# Substitutions in a minibinder against a BadM/Rrf2 family regulator

The target is a BadM/Rrf2 family transcriptional regulator from Candidatus Kryptonia.

Target sequence: MIISKTLDYAVRTLIYLGKQPEGKTIFMKEIAENQRIPLSYLAKVMRQLVKAGIVWSEFGPNGGYSLKKTPSQITLKQVYEAVEGEIKMIDCFDNPTYACVFTSCCGQADIWHEVEMKLVNILESITIQDIIARDCTYPTKLLKTKINKQEKKHANS

Starting binder: PDKSLKDMTKEENFELFLAMRAALRAARRRNAGRESAEQRERDDRIERDLDEILDIFRRNFLQ

Folding the sequences together gives this model.
Amino acid sequence: MIISKTLDYAVRTLIYLGKQPEGKTIFMKEIAENQRIPLSYLAKVMRQLVKAGIVWSEFGPNGGYSLKKTPSQITLKQVYEAVEGEIKMIDCFDNPTYACVFTSCCGQADIWHEVEMKLVNILESITIQDIIARDCTYPTKLLKTKINKQEKKHANS
Amino acid sequence: PDKSLKDMTKEENFELFLAMRAALRAARRRNAGRESAEQRERDDRIERDLDEILDIFRRNFLQ
């Protein structure tokens, strides 16, 4: 993944949950094993997704995690903001005092704002459902090769 | 170890957007002939926005 590890893990988690039957809850350990995410890191990501209202958390014998929104309602912008915060390219807009100093003379700020707006538009236009629809269903060519060999073998047994 | 977008250098941001465009193009090639008209239009808009972002970087930050 070419974006942050946290965002990558969040997206993997939501893809996995989005492929499940509606209403099915999944334990965190299953998500971690299936998506190759360190369990402690997944716990952090899951707390952020629950806080943002993207995922339900349930406790007890039927507990686990499920999507609160459909995959078509979850944009990459929402996921990014849940785990990374507001989309910003430079620090000066995060500091009100710093922003005030630069408001009158910062030509660079306008250029970065244009980039931020375009990036926001891109992330808003991509949903978890779009990623599921485009996803390659297996992680590597090595795994694909193993499956093909296994299928040939078991077809004769 | 993870950097947010605001903590990345302009060179790192440029490489990120290049990689995003490459990934979109690869996905489009993989799904060529199976895209709905709506999916194609959305992907065209995304690719245009990435091209414009990369052009902004070339004009203003990379010399």

Every structure and every effect on binding described here is a computer prediction, not a measurement.

## Step 1: Leu5Tyr and Asp49Pro

Is binding lost with Leu5Tyr and Asp49Pro?

Result: Yes, predicted binding falls far below that of the reference, the best design so far, which here is the starting binder. In the reference, Leu5 sits in the opening loop against target Tyr80 and Met89, while Asp49 in helix 2 touches target Ile122. The variant cannot be placed reliably. Proline may disrupt the helix, or tyrosine may be too bulky; this step cannot separate them.

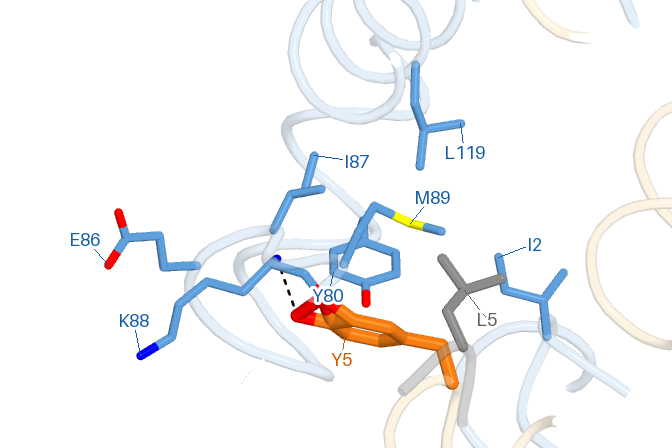
Leu5Tyr near target Tyr80 and Met89, with the old side chain gray, the new one orange and target residues blue. The close-ups each come from a single predicted structure, whose polar contacts are dashed; some don't hold up in repeat predictions, and the text doesn't count them.

## Step 2: Glu52Arg

Should Glu52Arg be avoided?

Result: Yes, predicted binding drops. Glu52, in binder helix 2, lies against target Lys118 and forms a salt bridge with it. The variant's position is uncertain, but arginine would replace that attraction with a meeting of positive charges, a likely reason for the loss.

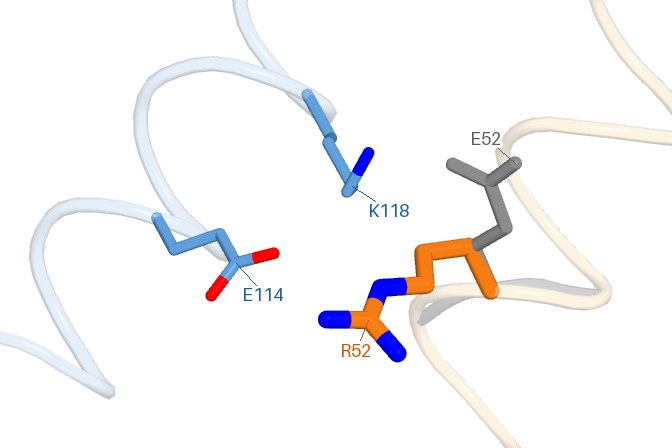
Glu52Arg, laid onto the earlier design's pose, near target Glu114 and Lys118.

## Step 3: Leu50Lys

Should we expect Leu50Lys to leave binding intact, or change it?

Result: Change it, much for the worse, according to the prediction. Leu50 in binder helix 2 makes a hydrophobic contact with target Ile122, and no dependable complex emerges with lysine. Isoleucine offers nothing to compensate a charge drawn out of water, which may explain the cost.

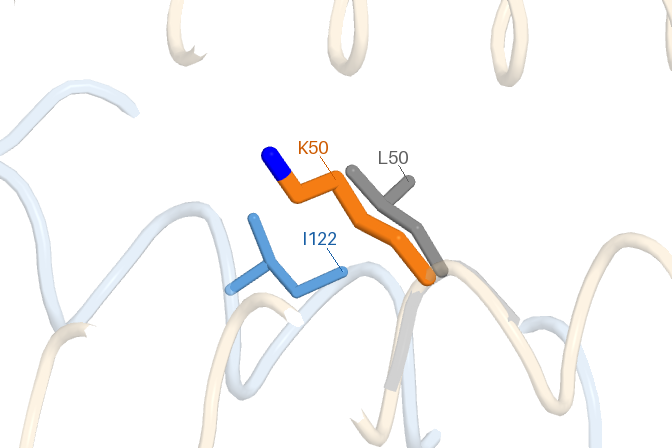
Leu50Lys beside target Ile122.

## Step 4: Phe17Met

Would dropping Phe17Met mean missing a better binder?

Result: No, its predicted binding is far weaker. From binder helix 1, Phe17 rests on a nonpolar patch of target Met89, Val115 and Leu119. Methionine is also hydrophobic, yet leaves the binding arrangement unresolved. The patch seems to need the breadth and rigidity of a ring.

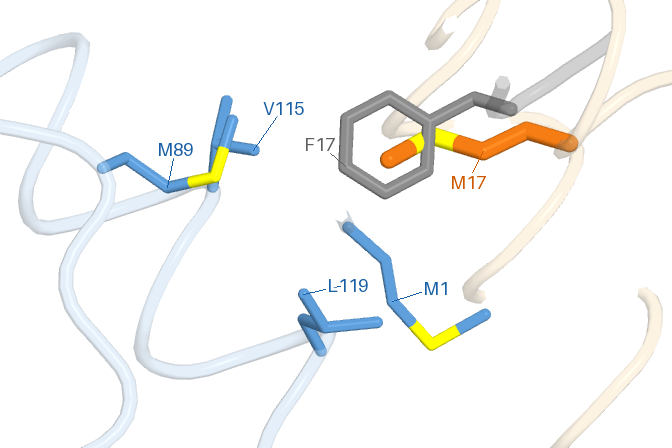
Phe17Met among target Met89, Val115 and Leu119.

## Step 5: Leu5Arg

Is binding better after Leu5Arg, or not?

Result: Not better; it is predicted to be worse. The binder's loop gives up the leucine that nestles against target Tyr80 and Met89, and the variant has no trustworthy placement. Those neighbors probably prefer a compact hydrophobic side chain to a long, charged one.

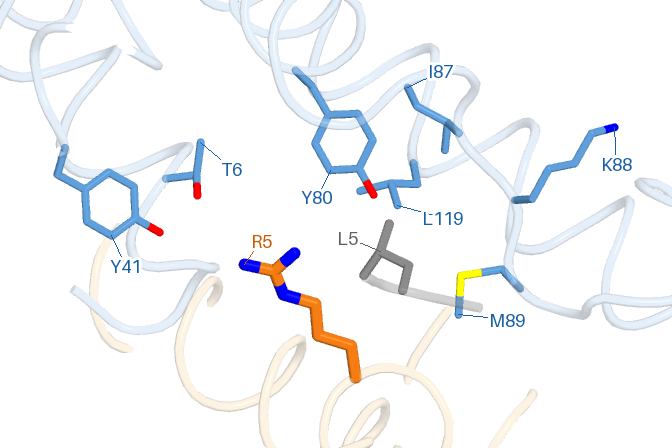
Leu5Arg, laid onto the earlier design's pose, near target Tyr80 and Met89.

## Step 6: Phe61Gly

What is the call on Phe61Gly: keep, cut, or indifferent?

Result: Indifferent; predicted binding is about level, and the reference stays. Phe61, at the end of binder helix 2, covers target Ile111 and Trp112. Glycine makes no lasting contact, and binder Asn60 also lets go of Ile111. This edge of the interface apparently contributes little, even through an aromatic ring.

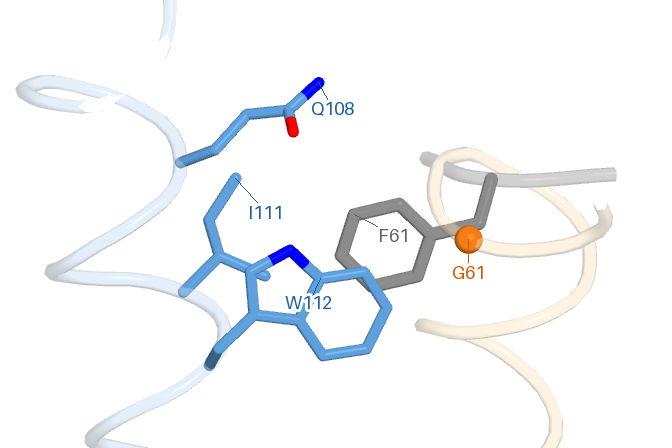
Phe61Gly near target Gln108, Ile111 and Trp112.

## Step 7: Ser4Tyr

Is binding lost with Ser4Tyr?

Result: Yes, computed binding declines. Ser4, in the binder's opening loop, only grazes target Glu84, and with tyrosine the complex is not predicted reliably. So light a contact hardly explains the decline, though a large ring might crowd the loop.

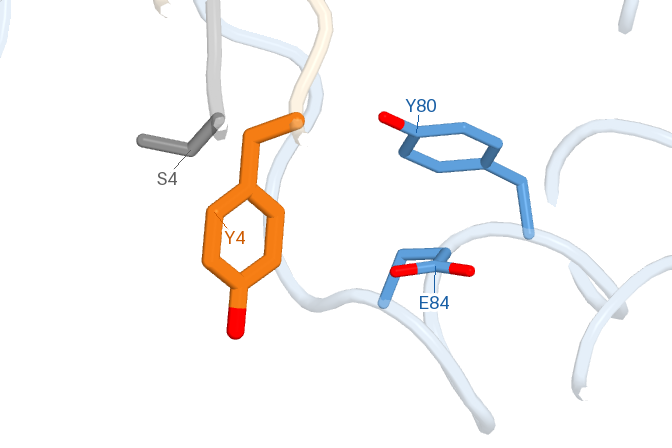
Ser4Tyr near target Tyr80 and Glu84.

## Step 8: Ala19Gly

Should Ala19Gly be avoided?

Result: No, it boosts predicted binding, and this variant becomes the reference. Ala19 in binder helix 1 touches target Ile2, whereas glycine has no persistent partner. Elsewhere, binder Lys6 gains a salt bridge with target Asp91, and binder Asp2 stops leaning on target Lys5. Glycine usually destabilizes helices, so the benefit may be indirect, with the missing methyl group letting the binder settle differently.

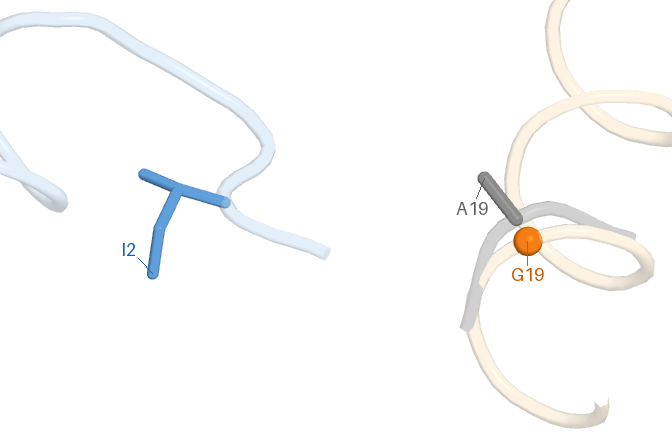
Ala19Gly beside target Ile2.

## Step 9: Asp2Gln and Lys6Gln

Should we expect Asp2Gln with Lys6Gln to leave binding intact, or change it?

Result: Change it; predicted binding is far worse. Both sit in the binder's opening loop. Asp2 hydrogen-bonds to target Thr6 and Tyr41 and to the backbone of target Lys5. Lys6 pairs with target Asp91 and makes a backbone hydrogen bond to target Lys88. The variant finds no convincing fit. Both charges vanish together, so either loss could be responsible.

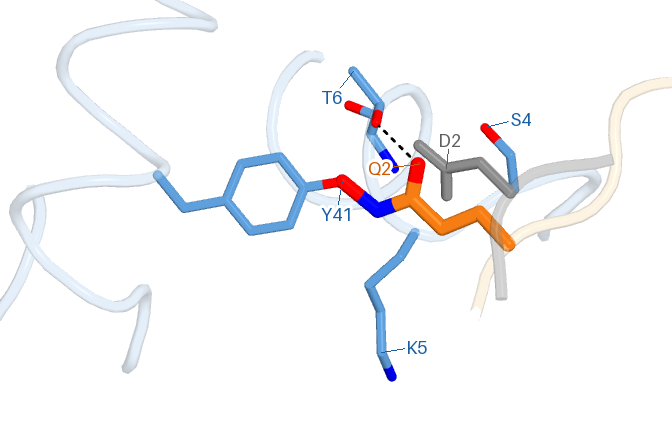
Asp2Gln near target Ser4, Lys5, Thr6 and Tyr41.

## Step 10: Asp2Ser and Lys6Gln

Would passing over Asp2Ser with Lys6Gln mean missing a better binder?

Result: No, modelled binding is much poorer. Binder Ser2 merely brushes target Ser4 and Glu84, losing the aspartate's hydrogen bonds. Binder Gln6 touches target Lys88 and hydrogen-bonds to target Asp91, but cannot form a salt bridge. A new contact between binder Leu5 and target Leu119 does not make up the difference. The loop's polar anchoring seems important, although Lys6Gln appears in both this step and the previous one, leaving Asp2's share unknown.

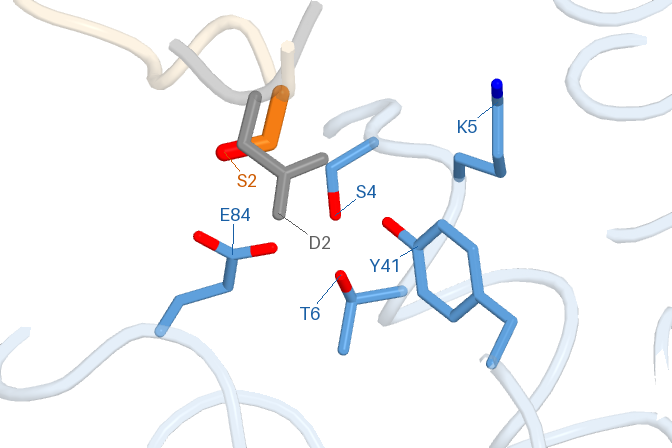
Asp2Ser near target Ser4, Lys5, Thr6, Tyr41 and Glu84.

## Step 11: Ala32Val

Is binding better after Ala32Val, or not?

Result: Not better; the prediction is essentially unchanged, and the reference stands. Position 32 lies in the loop between the binder's helices, where neither side chain steadily reaches the target, so extra nonpolar surface presumably has nothing to meet. Binder Ile53 loses its contact with target Val115 at no evident cost.

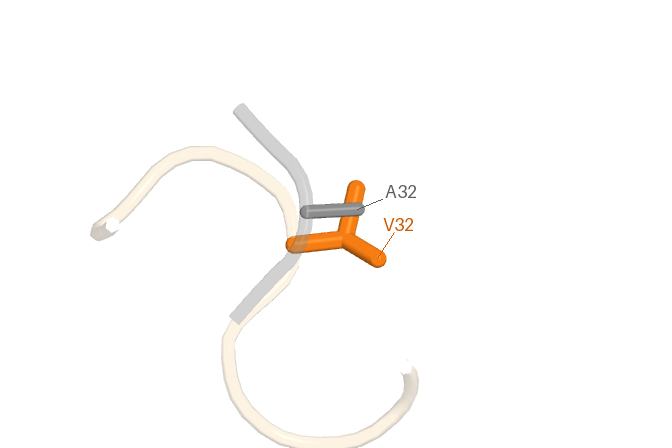
Ala32Val, with no target residue close enough to be drawn.

## Step 12: Lys3Leu and Ala32Leu

How should we call Lys3Leu with Ala32Leu: keep, cut, or indifferent?

Result: Cut; predicted binding worsens sharply. In the binder's opening loop, Lys3 skims target Ile3 and Ser4, and leucine skims only Ser4. Binder position 32 still has no stable contact. These small differences do not account for the drop, and neither substitution is tested alone.

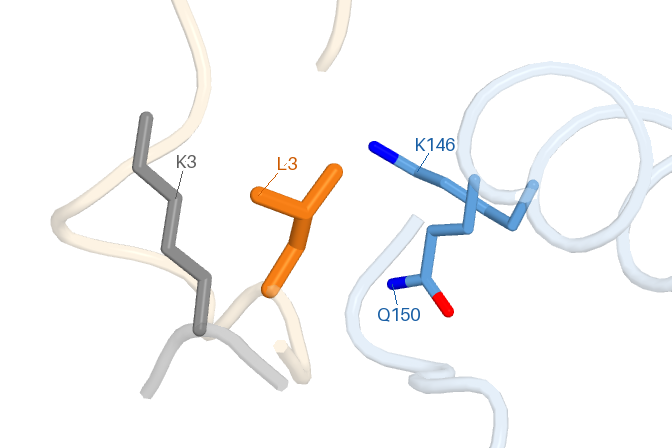
Lys3Leu with target Lys146 and Gln150.

## Step 13: Ala27Val and Arg42Met

Is binding lost with Ala27Val and Arg42Met?

Result: Yes, a large loss is predicted. In binder helix 1, Ala27 scarcely reaches target Arg134, while valine meets target Tyr138. In helix 2, Arg42 touches target Ser125 and forms a salt bridge with target Asp130, despite the nearby positive charge of Arg134. Methionine lies against Asp130 without balancing its charge. The missing salt bridge is a plausible cause, but valine may contribute.

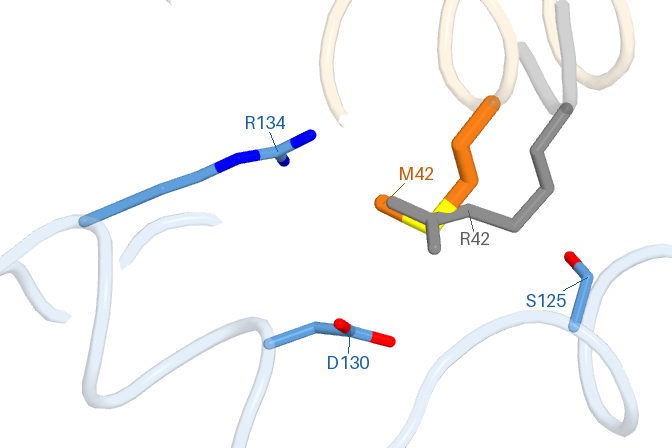
Arg42Met near target Ser125, Asp130 and Arg134.

## Step 14: Asn13Lys and Arg42Lys

Should Asn13Lys with Arg42Lys be avoided?

Result: No, predicted binding improves greatly, and this variant becomes the reference, with Gly19 retained. In binder helix 1, Asn13 simply touches target Met89. Lysine keeps that contact, hydrogen-bonds to the Met89 backbone and reaches target Trp112, making use of both its nonpolar stem and its charged tip.

Binder Lys42 preserves the salt bridge with target Asp130, adds a hydrogen bond to the backbone of target Ser125 and avoids arginine's close approach to target Arg134. Binder Asp2 also regains its packing against target Lys5. Both lysines look helpful, but the gain belongs to the pair.

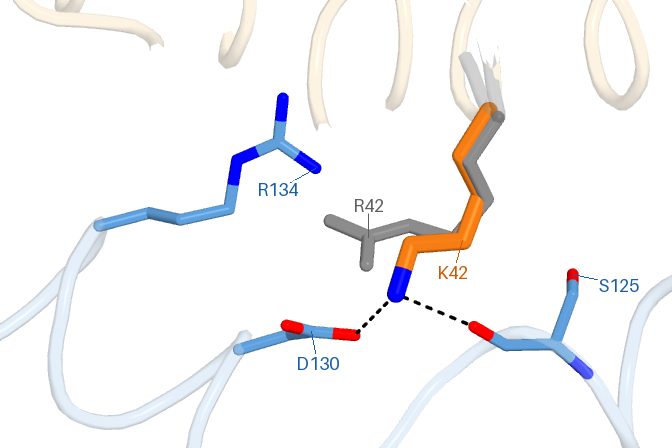
Arg42Lys near target Ser125, Asp130 and Arg134.

## Step 15: Asp49Leu

Should we expect Asp49Leu to leave binding intact, or change it?

Result: Leave it intact, by the prediction, so the reference is kept. In binder helix 2, Asp49 touches target Ile122, and leucine extends to target Lys118 and Asn121 as well. Binder Arg45 gains a hydrogen bond to target Ser125, and binder Ile56 meets Lys118. The added contacts bring no clear benefit, perhaps because this partly polar surface suits either side chain.

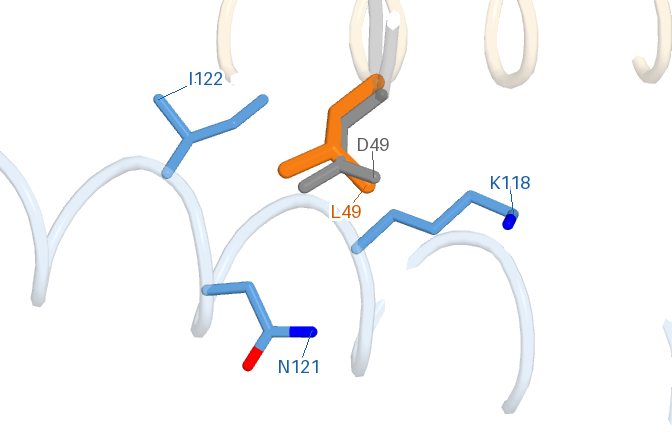
Asp49Leu near target Lys118, Asn121 and Ile122.

## Step 16: Ala27Leu

Would leaving out Ala27Leu mean missing a better binder?

Result: No, it is expected to bind about the same, and it is not carried forward. Leucine turns alanine's glancing contact with target Arg134 into real packing. Binder Gln39 also meets Arg134, and binder Ile56 meets target Lys118. Covering a flexible, charged side chain probably earns little. Position 27 can evidently take more bulk, which points tentatively to Arg42Met in step 13.

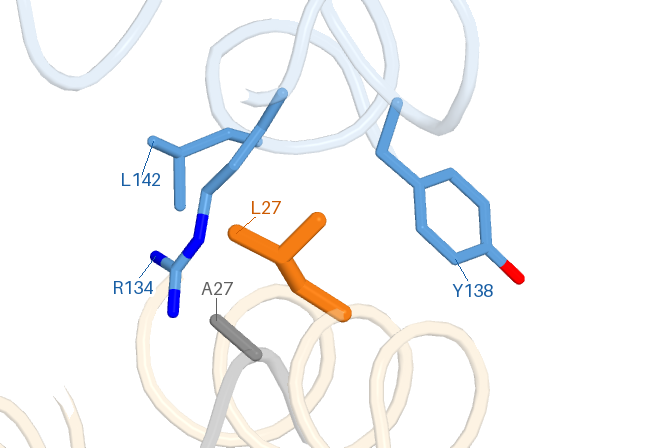
Ala27Leu near target Arg134, Tyr138 and Leu142.

## Step 17: Met20Arg and Ile56Arg

Is binding better after Met20Arg and Ile56Arg, or not?

Result: It is predicted to be far worse. Met20 in binder helix 1 rests on target Met1, and Ile56 in helix 2 on target Glu114 and Val115. With the arginines, the binder's placement becomes uncertain. Although Glu114 could offer a salt bridge, charges at these largely nonpolar contacts probably cost more than they return. Either substitution could be the main cause.

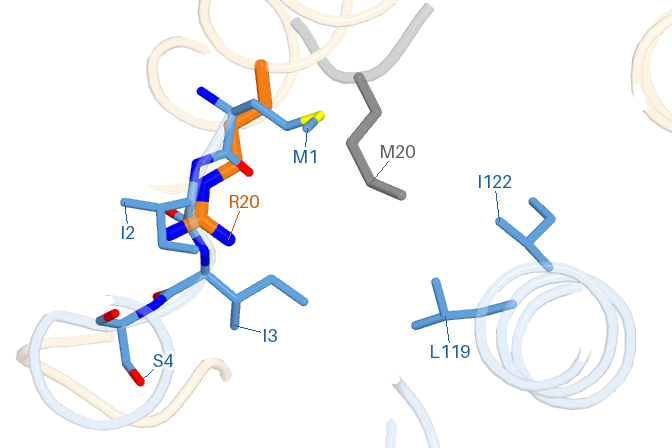
Met20Arg, laid onto the earlier design's pose, near target Met1, Ile2 and Ile3.

## The final design

The best design is the reference from step 14, carrying Asn13Lys, Ala19Gly and Arg42Lys. Its interface is modelled with confidence, and its predicted binding is far better than the starting binder's.

Final binder: PDKSLKDMTKEEKFELFLGMRAALRAARRRNAGRESAEQREKDDRIERDLDEILDIFRRNFLQ

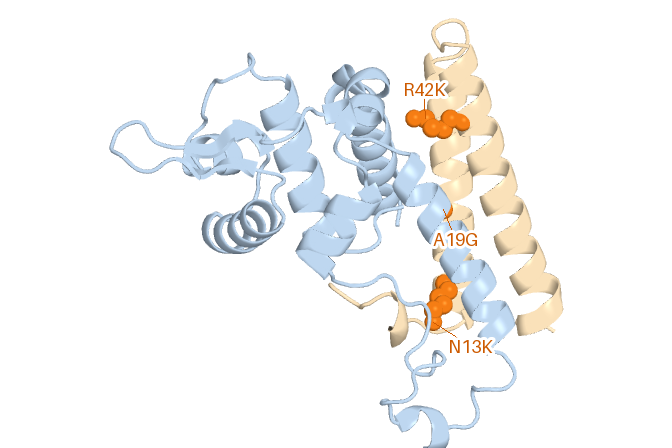
The final complex, with the target pale blue, the binder pale orange and the side chains that differ from the start as orange spheres.

## What this target wants from a binder

The predictions favor a hydrophobic center, with an aromatic ring at binder position 17 against target Met89, Val115 and Leu119, and leucine at 50 against target Ile122. They also favor leucine over arginine at binder position 5 and, tested only together, nonpolar residues at 20 and 56.

Around that center, they favor matched polar partners: binder Glu52 for target Lys118, Lys42 for target Asp130 and Ser125, Lys13 for the target's Met89 backbone and Trp112, Asp2 for target Thr6 and Tyr41, and Lys6 for target Asp91. Of these, only Glu52 is tested alone. Glycine is preferred to alanine at binder position 19.

The predictions argue against charges on nonpolar contacts, arginine facing target Lys118, tyrosine at binder position 4 and removing the opening loop's charges; proline within helix 2 is also suspect. Leucine at binder position 27 or 49, valine at 32 and glycine at 61 each change little, so adding or removing contact does not by itself decide predicted binding.